Interviewer: The target is a PepSY domain-containing protein from Planctomycetota, possibly a single domain of it, with the sequence: MIDVKQASKLAIEYFTTLFENKYSNLTLEEVEVSGDGKYWYITLGYDIDKPFSVTLPLRKTGREYKRFKIDVESGKVLSMQIRKPDQIQNF

The starting design is a 91-residue minibinder: DAEERALQLILSYLEAFFVNIELRSGSPPSAEQERIIDRLMRRFRRSGLRAVARFFRGRISYRRVLRIFRREYRRMLRELNREFGLRSPRQ

Predicted complex (target, then binder):
């Protein structure tokens, strides 16, 4: 059985291994356990540099979010999915 | 039961807040930063406990409790970023 700190570390390690240094402002945005207690849901947010806008100053419009589903018993990362920005921003 | 899950989720968000502090800093917080962190955590806990009490009294849904937690947690993160970002670097 893993706690929220262990689940968060697993999500962060999974993310940083895949994205290396191609992000900034990595933030643990949401934590939640499923109603049956079997899964952690961990949401990470991060900034990306959008190289497509070479004629304009870089802006903070490249923030992305990923939601990780992690098995509470094993600690296995079961999935990583895009989480829509409007569900995260502006409460 | 749902009330106990909500109470445990308050603690999980406080732990997540510490994970965010570790992500942002390679050094321990200063005494002033610790006081700010303590104030933010106390406010989050107070708001969270109030939401759980309203849920227990039947005034709001469990889903509404979760929305309040996410809102208050993001407020806590925004204030953390503002306080750390407003400090002038020493030399």
């Amino acid at each position: 059985m893993i706690d929220v700190k262990q689940a968060s570390k697993l999500a962060i390690e999974y993310f940083t291994t895949l994205f290396e240094n191609k992000y900034s402002n990595l933030t643990l945005e949401e934590v939640e356990v499923s109603g049956d207690g079997k899964y952690w849901y961990i949401t990470l947010g991060y900034d990306i540099d959008k190289p497509f806008s070479v004629t304009l100053p870089l802006r903070k419009t490249g923030r992305e979010y990923k939601r990780f589903k992690i098995d509470v018993e094993s600690g296995k990362v079961l999935s990583m999915q895009i989480r829509k920005p409007d569900q995260i921003q502006n409460f | 039961d749902a009330e106990e899950r909500a109470l445990q989720l308050i603690l999980s968000y406080l732990e997540a807040f510490f994970v965010n502090i570790e992500l942002r800093s390679g050094s321990p917080p200063s005494a002033e930063q610790e006081r700010i962190i303590d104030r933010l955590m106390r406010r989050f806990r107070r708001s969270g406990l109030r939401a759980v009490a309203r849920f227990f009294r039947g005034r709001i849904s469990y889903r509404r409790v979760l929305r309040i937690f996410r809102r208050e947690y993001r407020r806590m993160l925004r204030e953390l970023n503002r306080e750390f970002g407003l400090r002038s670097p020493r030399q």

How does it sit?

Designer: Mainly on its first helix. The binder's Leu9 and Tyr13 meet Val31 on a target strand, while Tyr13 and Asn20 hydrogen-bond to that strand's backbone. The binder's Ser12, Glu15, Val19 and Leu23 lie along a target helix. From its third helix, Arg70 and Arg74 form salt bridges with the target's Glu30. All structures here, and all verdicts on whether a substitution strengthens, weakens or maintains binding, come from computation rather than measurement.

Interviewer: Take E4Q, I10L and E15D, in the binder's first helix. What do the original residues touch?

Designer: Only Glu15 has steady contacts, with the target's Val4 and Lys5. The variant is predicted to boost binding and becomes the best design so far. Asp15 keeps those neighbors, and the other positions stay off the target. A shorter acid may suit the space near Lys5, but no substitution can be credited alone.

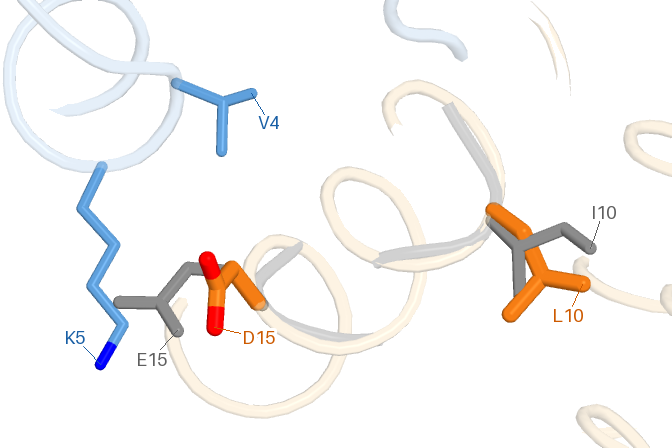
E15D and I10L with the target's Val4 and Lys5, showing old side chains in gray, new ones in orange and target residues in blue. Throughout, dashed lines are the polar contacts of just the one model drawn; a bond that most other predictions lack is treated as absent in the text.

Interviewer: What about S12A with N20Q? Ser12 rests on the target's Val4, and Asn20 packs against its Leu28 and bonds to that backbone.

Designer: The pair is computed to be favorable, so both carry forward. Ala12 touches the target's Trp40 as well as Val4, and a methyl group plausibly suits those nonpolar neighbors better than a hydroxyl. Gln20 keeps the backbone bond and leans on the target's Thr27. Either could account for the gain.

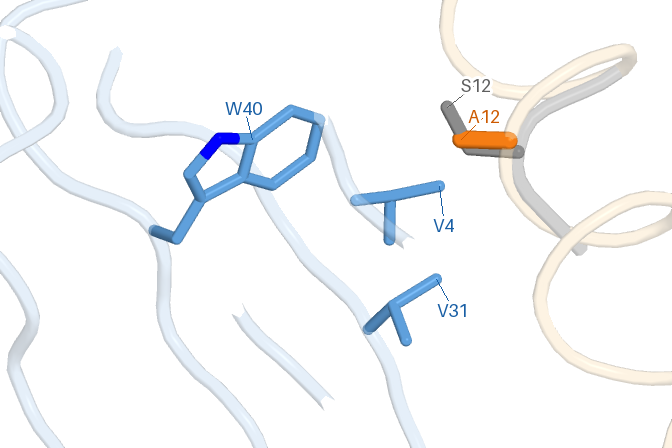
S12A beside the target's Val4, Val31 and Trp40.

Interviewer: And L7I, at a first-helix position with no steady target contact?

Designer: Predicted binding is essentially unchanged, and Leu7 stays. Ile7 doesn't engage the target either, so exchanging these similar hydrophobic residues probably matters little.

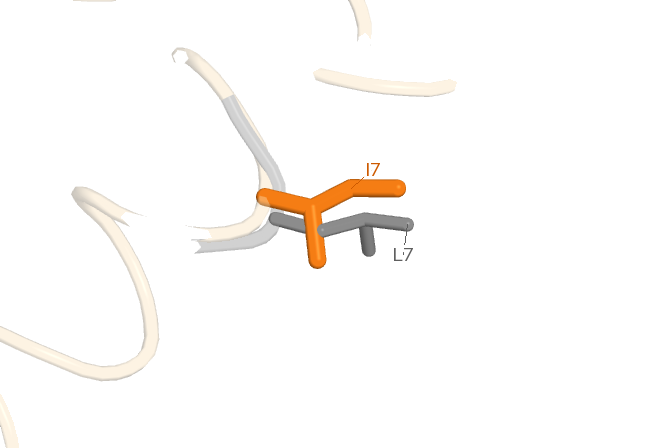
L7I, with no target residue near enough to show.

Interviewer: In the binder's tail loop, Ser88 lies against the target's Ser24 and Asn25. What does S88D do?

Designer: It is computed to be neutral and isn't kept. Asp88 only grazes Asn25, which suggests the serine's contacts contribute little.

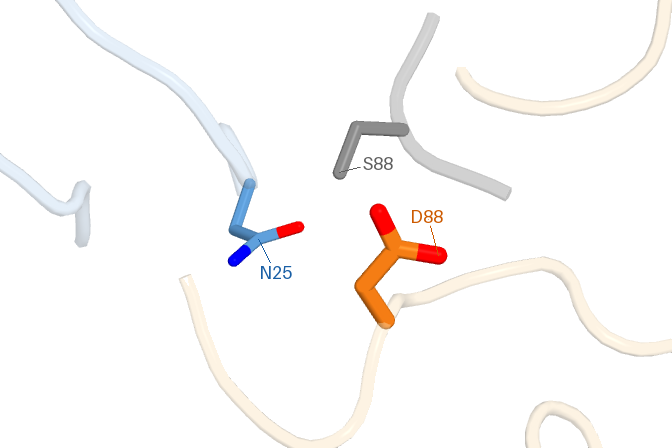
S88D near the target's Asn25, with the old binder overlaid on the new pose.

Interviewer: Consider Y13I with R24E. Tyr13 packs on the target's Val31 and bonds to its backbone, while Arg24 brushes the target's Asn25, Leu26 and Thr27.

Designer: That is predicted to diminish binding sharply, and both are dropped. The variant has no reliable placement on the target. Isoleucine lacks tyrosine's ring and hydroxyl, a plausible cause, though the charge reversal at position 24 could contribute.

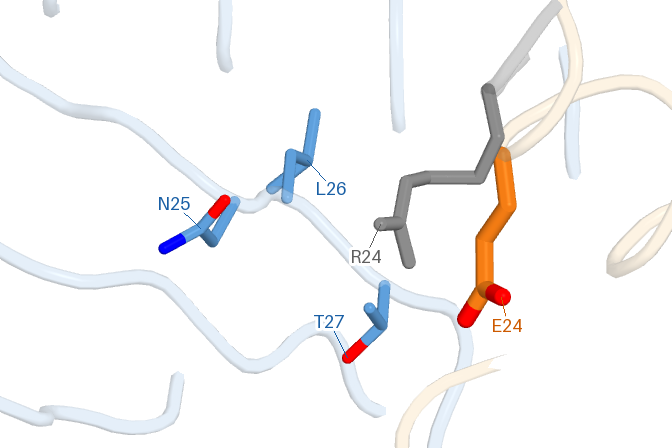
R24E with the target's Asn25, Leu26 and Thr27.

Interviewer: How about S47R with R90Y? Ser47, in the second helix, has no steady contact, and the tail's Arg90 bonds to the backbone of the target's Asn21 and Tyr23.

Designer: The prediction is about level, so neither is adopted. Neither new residue settles against the target. Apparently those arginine bonds can go at little cost.

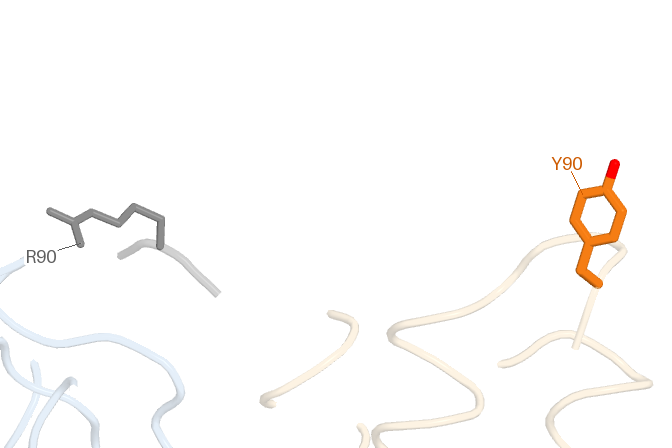
R90Y with the old binder overlaid on the new pose and no target residue near enough to show.

Interviewer: Suppose we take Y13H with R67K. Tyr13 holds the target's Val31, and the third helix's Arg67 bonds to the backbone of the target's Phe91.

Designer: This is computed to be strongly unfavorable and is set aside. The binder shifts, His13 scarcely reaches Val31, and Lys67 has no steady partner. The binder's Leu9 also leaves Val31. Histidine may be too small and polar to replace tyrosine, but the two effects aren't separated.

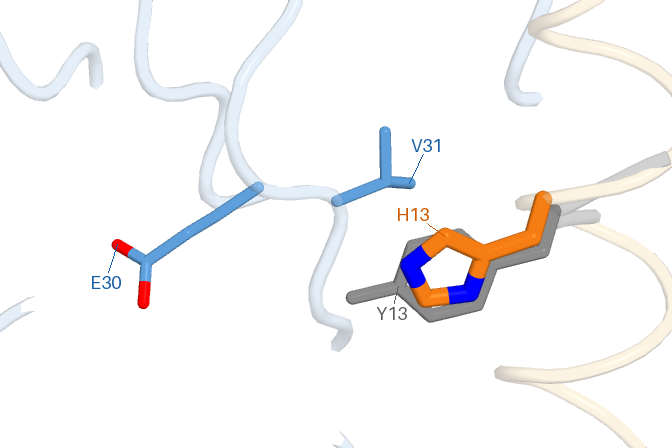
Y13H beside the target's Glu30 and Val31.

Interviewer: Leu9 packs against the target's Val31. What happens with L9V?

Designer: It is predicted to boost binding, and Val9 joins the best design so far. It touches the target's Val31 and Val33 only lightly, but the binder's Arg5 now packs against Val33. Perhaps the smaller side chain lets this end of the helix settle onto the strand.

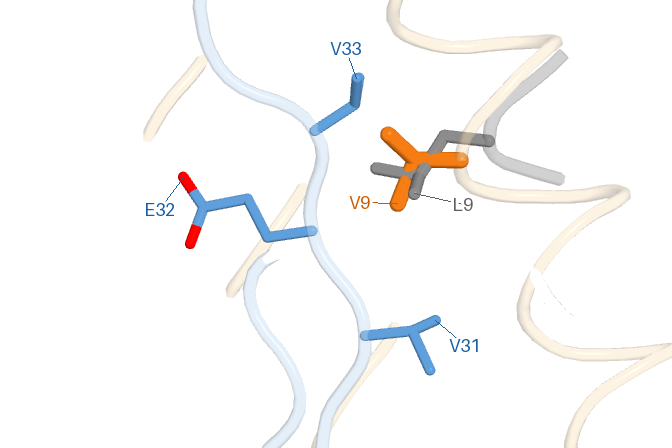
L9V with the target's Val31, Glu32 and Val33.

Interviewer: What of Q20N with R24M? Gln20 meets the target's Thr27 and Leu28 backbone, and Arg24 now hydrogen-bonds to the target's Asn25.

Designer: Together they are computed to be unfavorable, so Gln20 and Arg24 remain. Asn20 keeps the backbone bond but packs on Leu28 instead of Thr27. Met24 makes no steady contact, and the binder's Val19 loses the target's Lys9. Either the shorter amide or the missing arginine bond could be responsible.

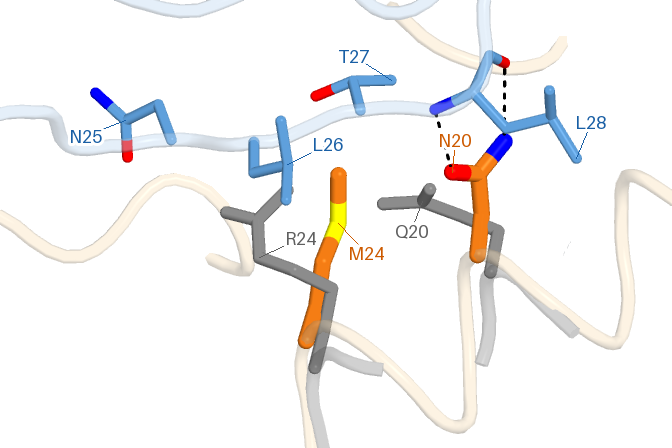
Q20N and R24M along the target's Asn25, Leu26, Thr27 and Leu28.

Interviewer: Tyr13 currently lies against the target's Glu30 and Val31. How does Y13L fare?

Designer: It is predicted to diminish binding severely and is discarded. No dependable bound arrangement emerges. With only this residue changed, hydrophobic character evidently isn't enough here. The tyrosine's broad, flat ring probably helps seat the helix on the strand.

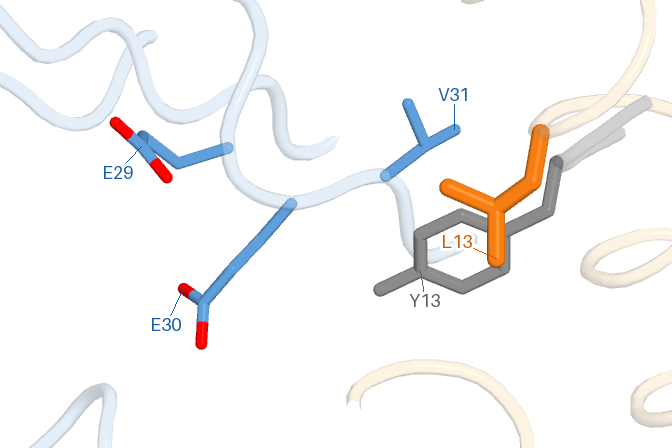
Y13L beside the target's Glu29, Glu30 and Val31.

Interviewer: And Q20V, where glutamine touches the target's Thr27 and bonds to its Leu28 backbone?

Designer: The substitution is computed to be unfavorable, and glutamine stays. Val20 packs against Leu28, but its side chain cannot hydrogen-bond. New contacts elsewhere, including the binder's Arg24 bonding to the target's Thr27, don't compensate. The exposed backbone likely favors an amide partner.

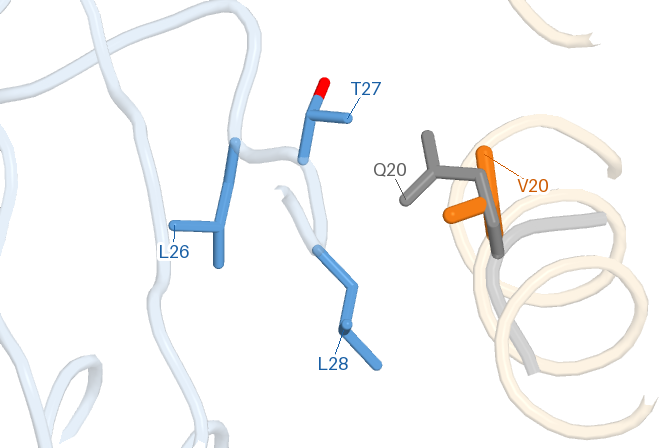
Q20V with the target's Leu26, Thr27 and Leu28.

Interviewer: What about R74I with R90Q? In the third helix, Arg74 now just skims the target's Asn90, and the binder's Arg90 has no steady contact.

Designer: Computed binding hardly moves, and neither is retained. Ile74 brushes the target's Glu29, while Gln90 finds no partner. Neither arginine seems to carry much of the interface at this stage.

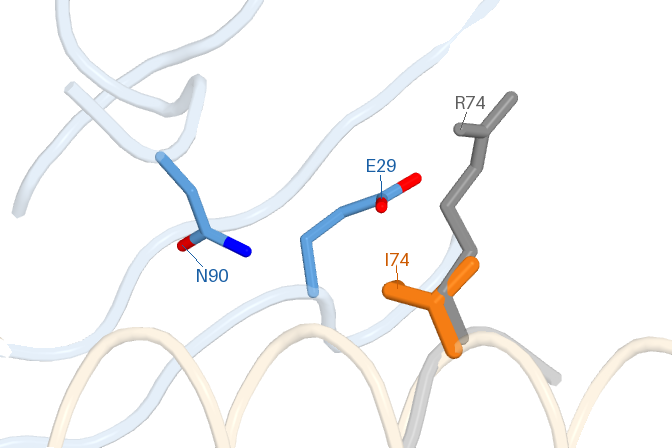
R74I near the target's Glu29 and Asn90.

Interviewer: Take R5L with V19Y. Arg5 contacts the target's Val33 and Gly35, bonding to the latter's backbone. Val19 sits among the target's Lys5, Ser8, Lys9 and Leu28.

Designer: The pair is predicted to diminish binding greatly and goes no further. Its position on the target becomes uncertain. Tyrosine may be too bulky for valine's niche, and leucine cannot make arginine's hydrogen bond. Either might unseat the helix.

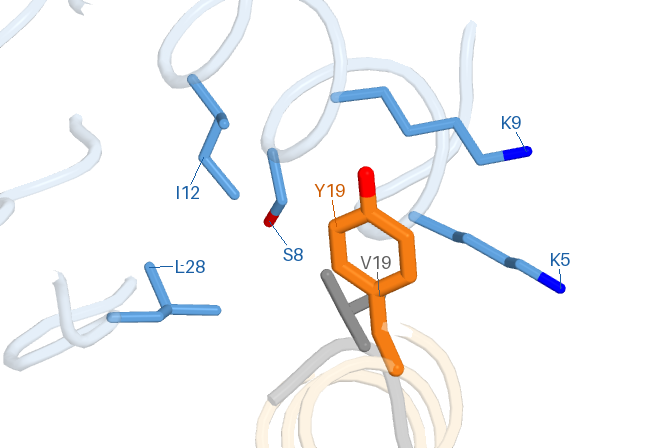
V19Y amid the target's Lys5, Ser8, Lys9, Ile12 and Leu28.

Interviewer: How does Y13F with R71K compare? Tyr13 covers the target's Glu30 and Val31, and the third helix's Arg71 touches the target's Asn90.

Designer: It is computed to be unfavorable and isn't carried forward. Phe13 keeps Val31 but loses Glu30, and Lys71 rests on the target's Phe91. The setback is milder than with Y13L, suggesting that the ring does much of the work. The hydroxyl may add something, though R71K clouds that inference.

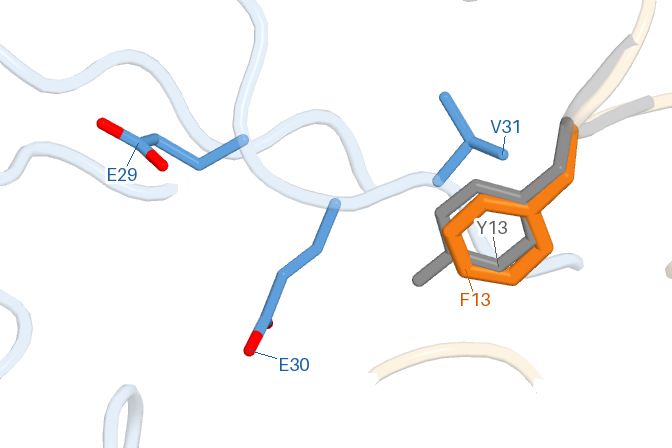
Y13F with the target's Glu29, Glu30 and Val31.

Interviewer: Leu7 still has no steady target contact. What does L7I do in the present design?

Designer: Again, predicted binding holds about even, and leucine stays. Ile7 remains off the target. The binder's Tyr73 picks up a contact with the target's Leu28, without evident benefit.

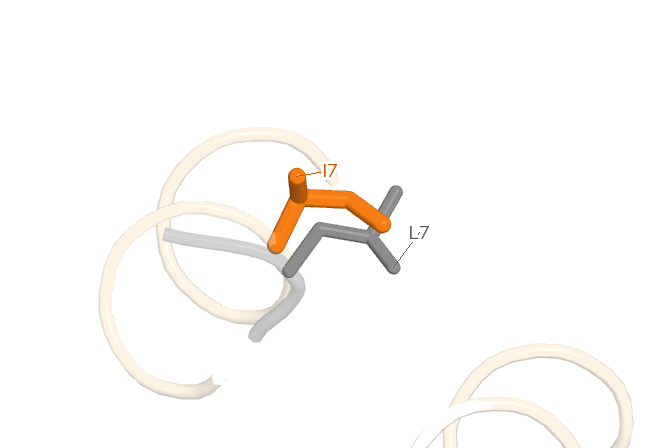
L7I in the current binder, with no target residue close enough to draw.

Interviewer: And Q8V with R90Y? The first helix's Gln8 grazes the target's Val33 and Trp40, while Arg90 has no steady partner.

Designer: This variant is predicted to boost binding and becomes the best design so far. Val8 packs against Trp40, a natural nonpolar match, and Tyr90 both packs on and hydrogen-bonds to the target's Glu29. The binder's Arg5 rearranges to form a salt bridge with the target's Glu32 and a bond to its Val33 backbone. R90Y brought no predicted gain in an earlier pairing, but it made no contact there, so Val8 can't take sole credit.

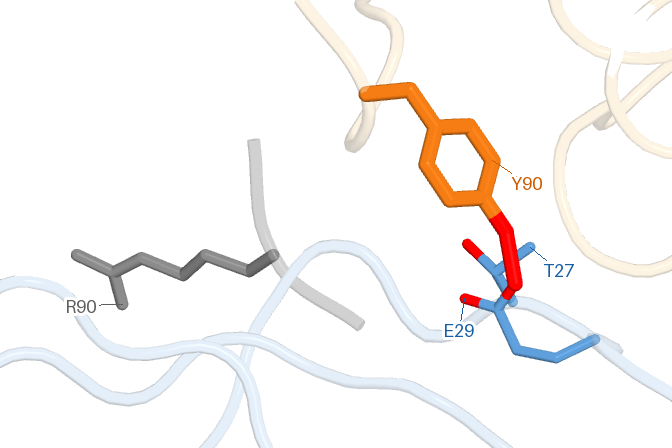
R90Y near the target's Thr27 and Glu29, with the old binder overlaid on the new pose.

Interviewer: Arg67 now lacks a steady target contact. What comes of R67W?

Designer: It is computed to make little difference and isn't adopted. Trp67 does rest against the target's Gln89, but that contact near the end of the target chain apparently adds little.

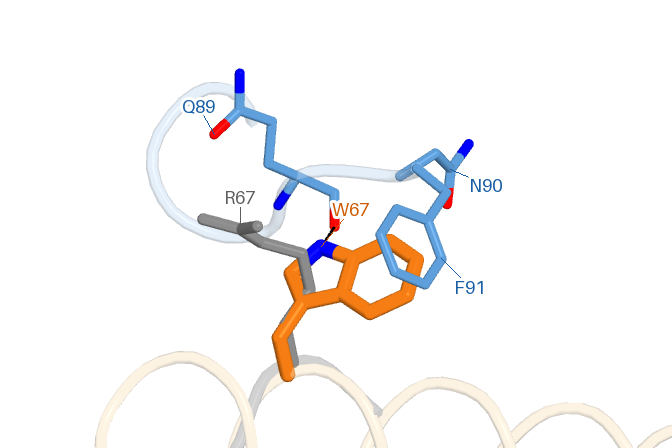
R67W beside the target's Gln89, Asn90 and Phe91.

Interviewer: Consider V9A with L77I. Val9 now packs on the target's Glu32, and the third helix's Leu77 lightly touches the target's Thr27 and Leu28.

Designer: These are predicted to diminish binding, so both are left behind. Ala9 has no steady contact, Ile77 only brushes Thr27, and the binder's Arg5 loses its hold on the target's Glu32, Val33 and Gly35. Alanine may be too small to support this end of the helix, although L77I could share the blame.

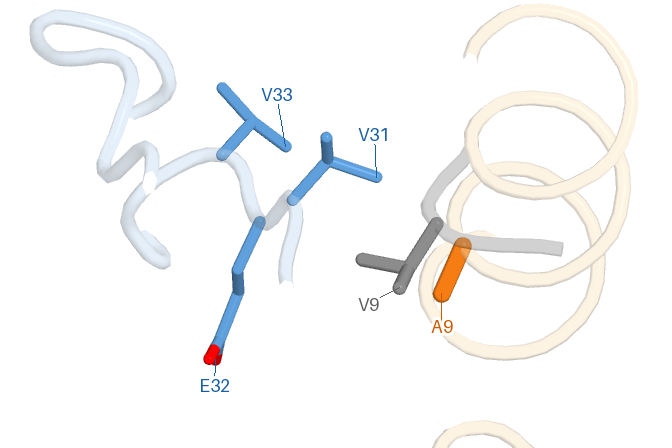
V9A with the target's Val31, Glu32 and Val33.

Interviewer: What does Y13L do in this background, with Tyr13 still against the target's Glu30 and Val31?

Designer: It is computed to be highly unfavorable, and tyrosine stays. Once more the binder has no trustworthy placement, so the contacts gained elsewhere don't seem to replace the ring.

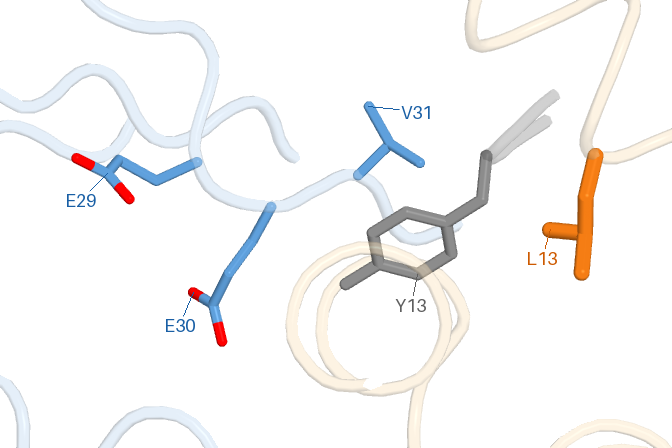
Y13L with the target's Glu29, Glu30 and Val31, the variant overlaid on the earlier design's pose.

Interviewer: Which design is best overall?

Designer: The one carrying E4Q, Q8V, L9V, I10L, S12A, E15D, N20Q and R90Y. It is predicted to bind far better than the starting design, with a confidently modelled interface. Its sequence is: DAEQRALVVLLAYLDAFFVQIELRSGSPPSAEQERIIDRLMRRFRRSGLRAVARFFRGRISYRRVLRIFRREYRRMLRELNREFGLRSPYQ

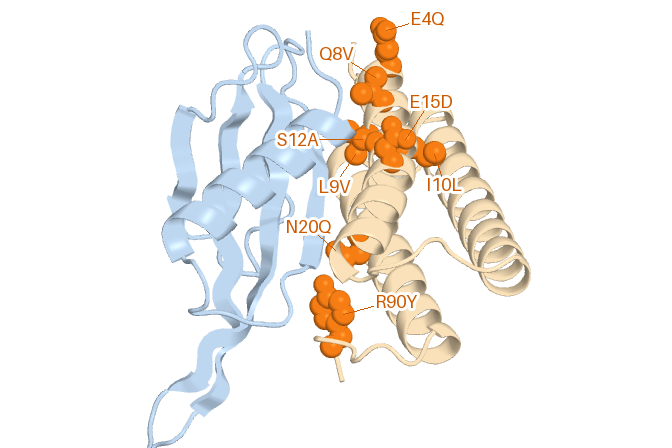
The whole final complex, with the target pale blue, the binder pale orange and side chains that differ from the start as orange spheres.

Interviewer: So what does this target want from a binder?

Designer: The predictions favor a helix lying between the target's helix and its Thr27 to Val33 strand. The best-supported choices on the binder are tyrosine at 13, against the target's Glu30 and Val31, glutamine at 20, bonding to the target's Leu28 backbone, and valine rather than leucine at 9.

With less certainty, since they changed in pairs, the predictions favor compact nonpolar residues at binder positions 8 and 12, facing the target's Trp40, and at 19, against the target helix. The binder's Arg5, Arg70 and Tyr90 give the target's acidic Glu32, Glu30 and Glu29 their respective partners, while its Tyr73 bonds to the target's Leu28 backbone.

The predictions argue against replacing Tyr13, especially with an aliphatic residue, or losing the amide at 20. More tentatively, they discourage bulk at 19, alanine at 9 and giving up Arg5.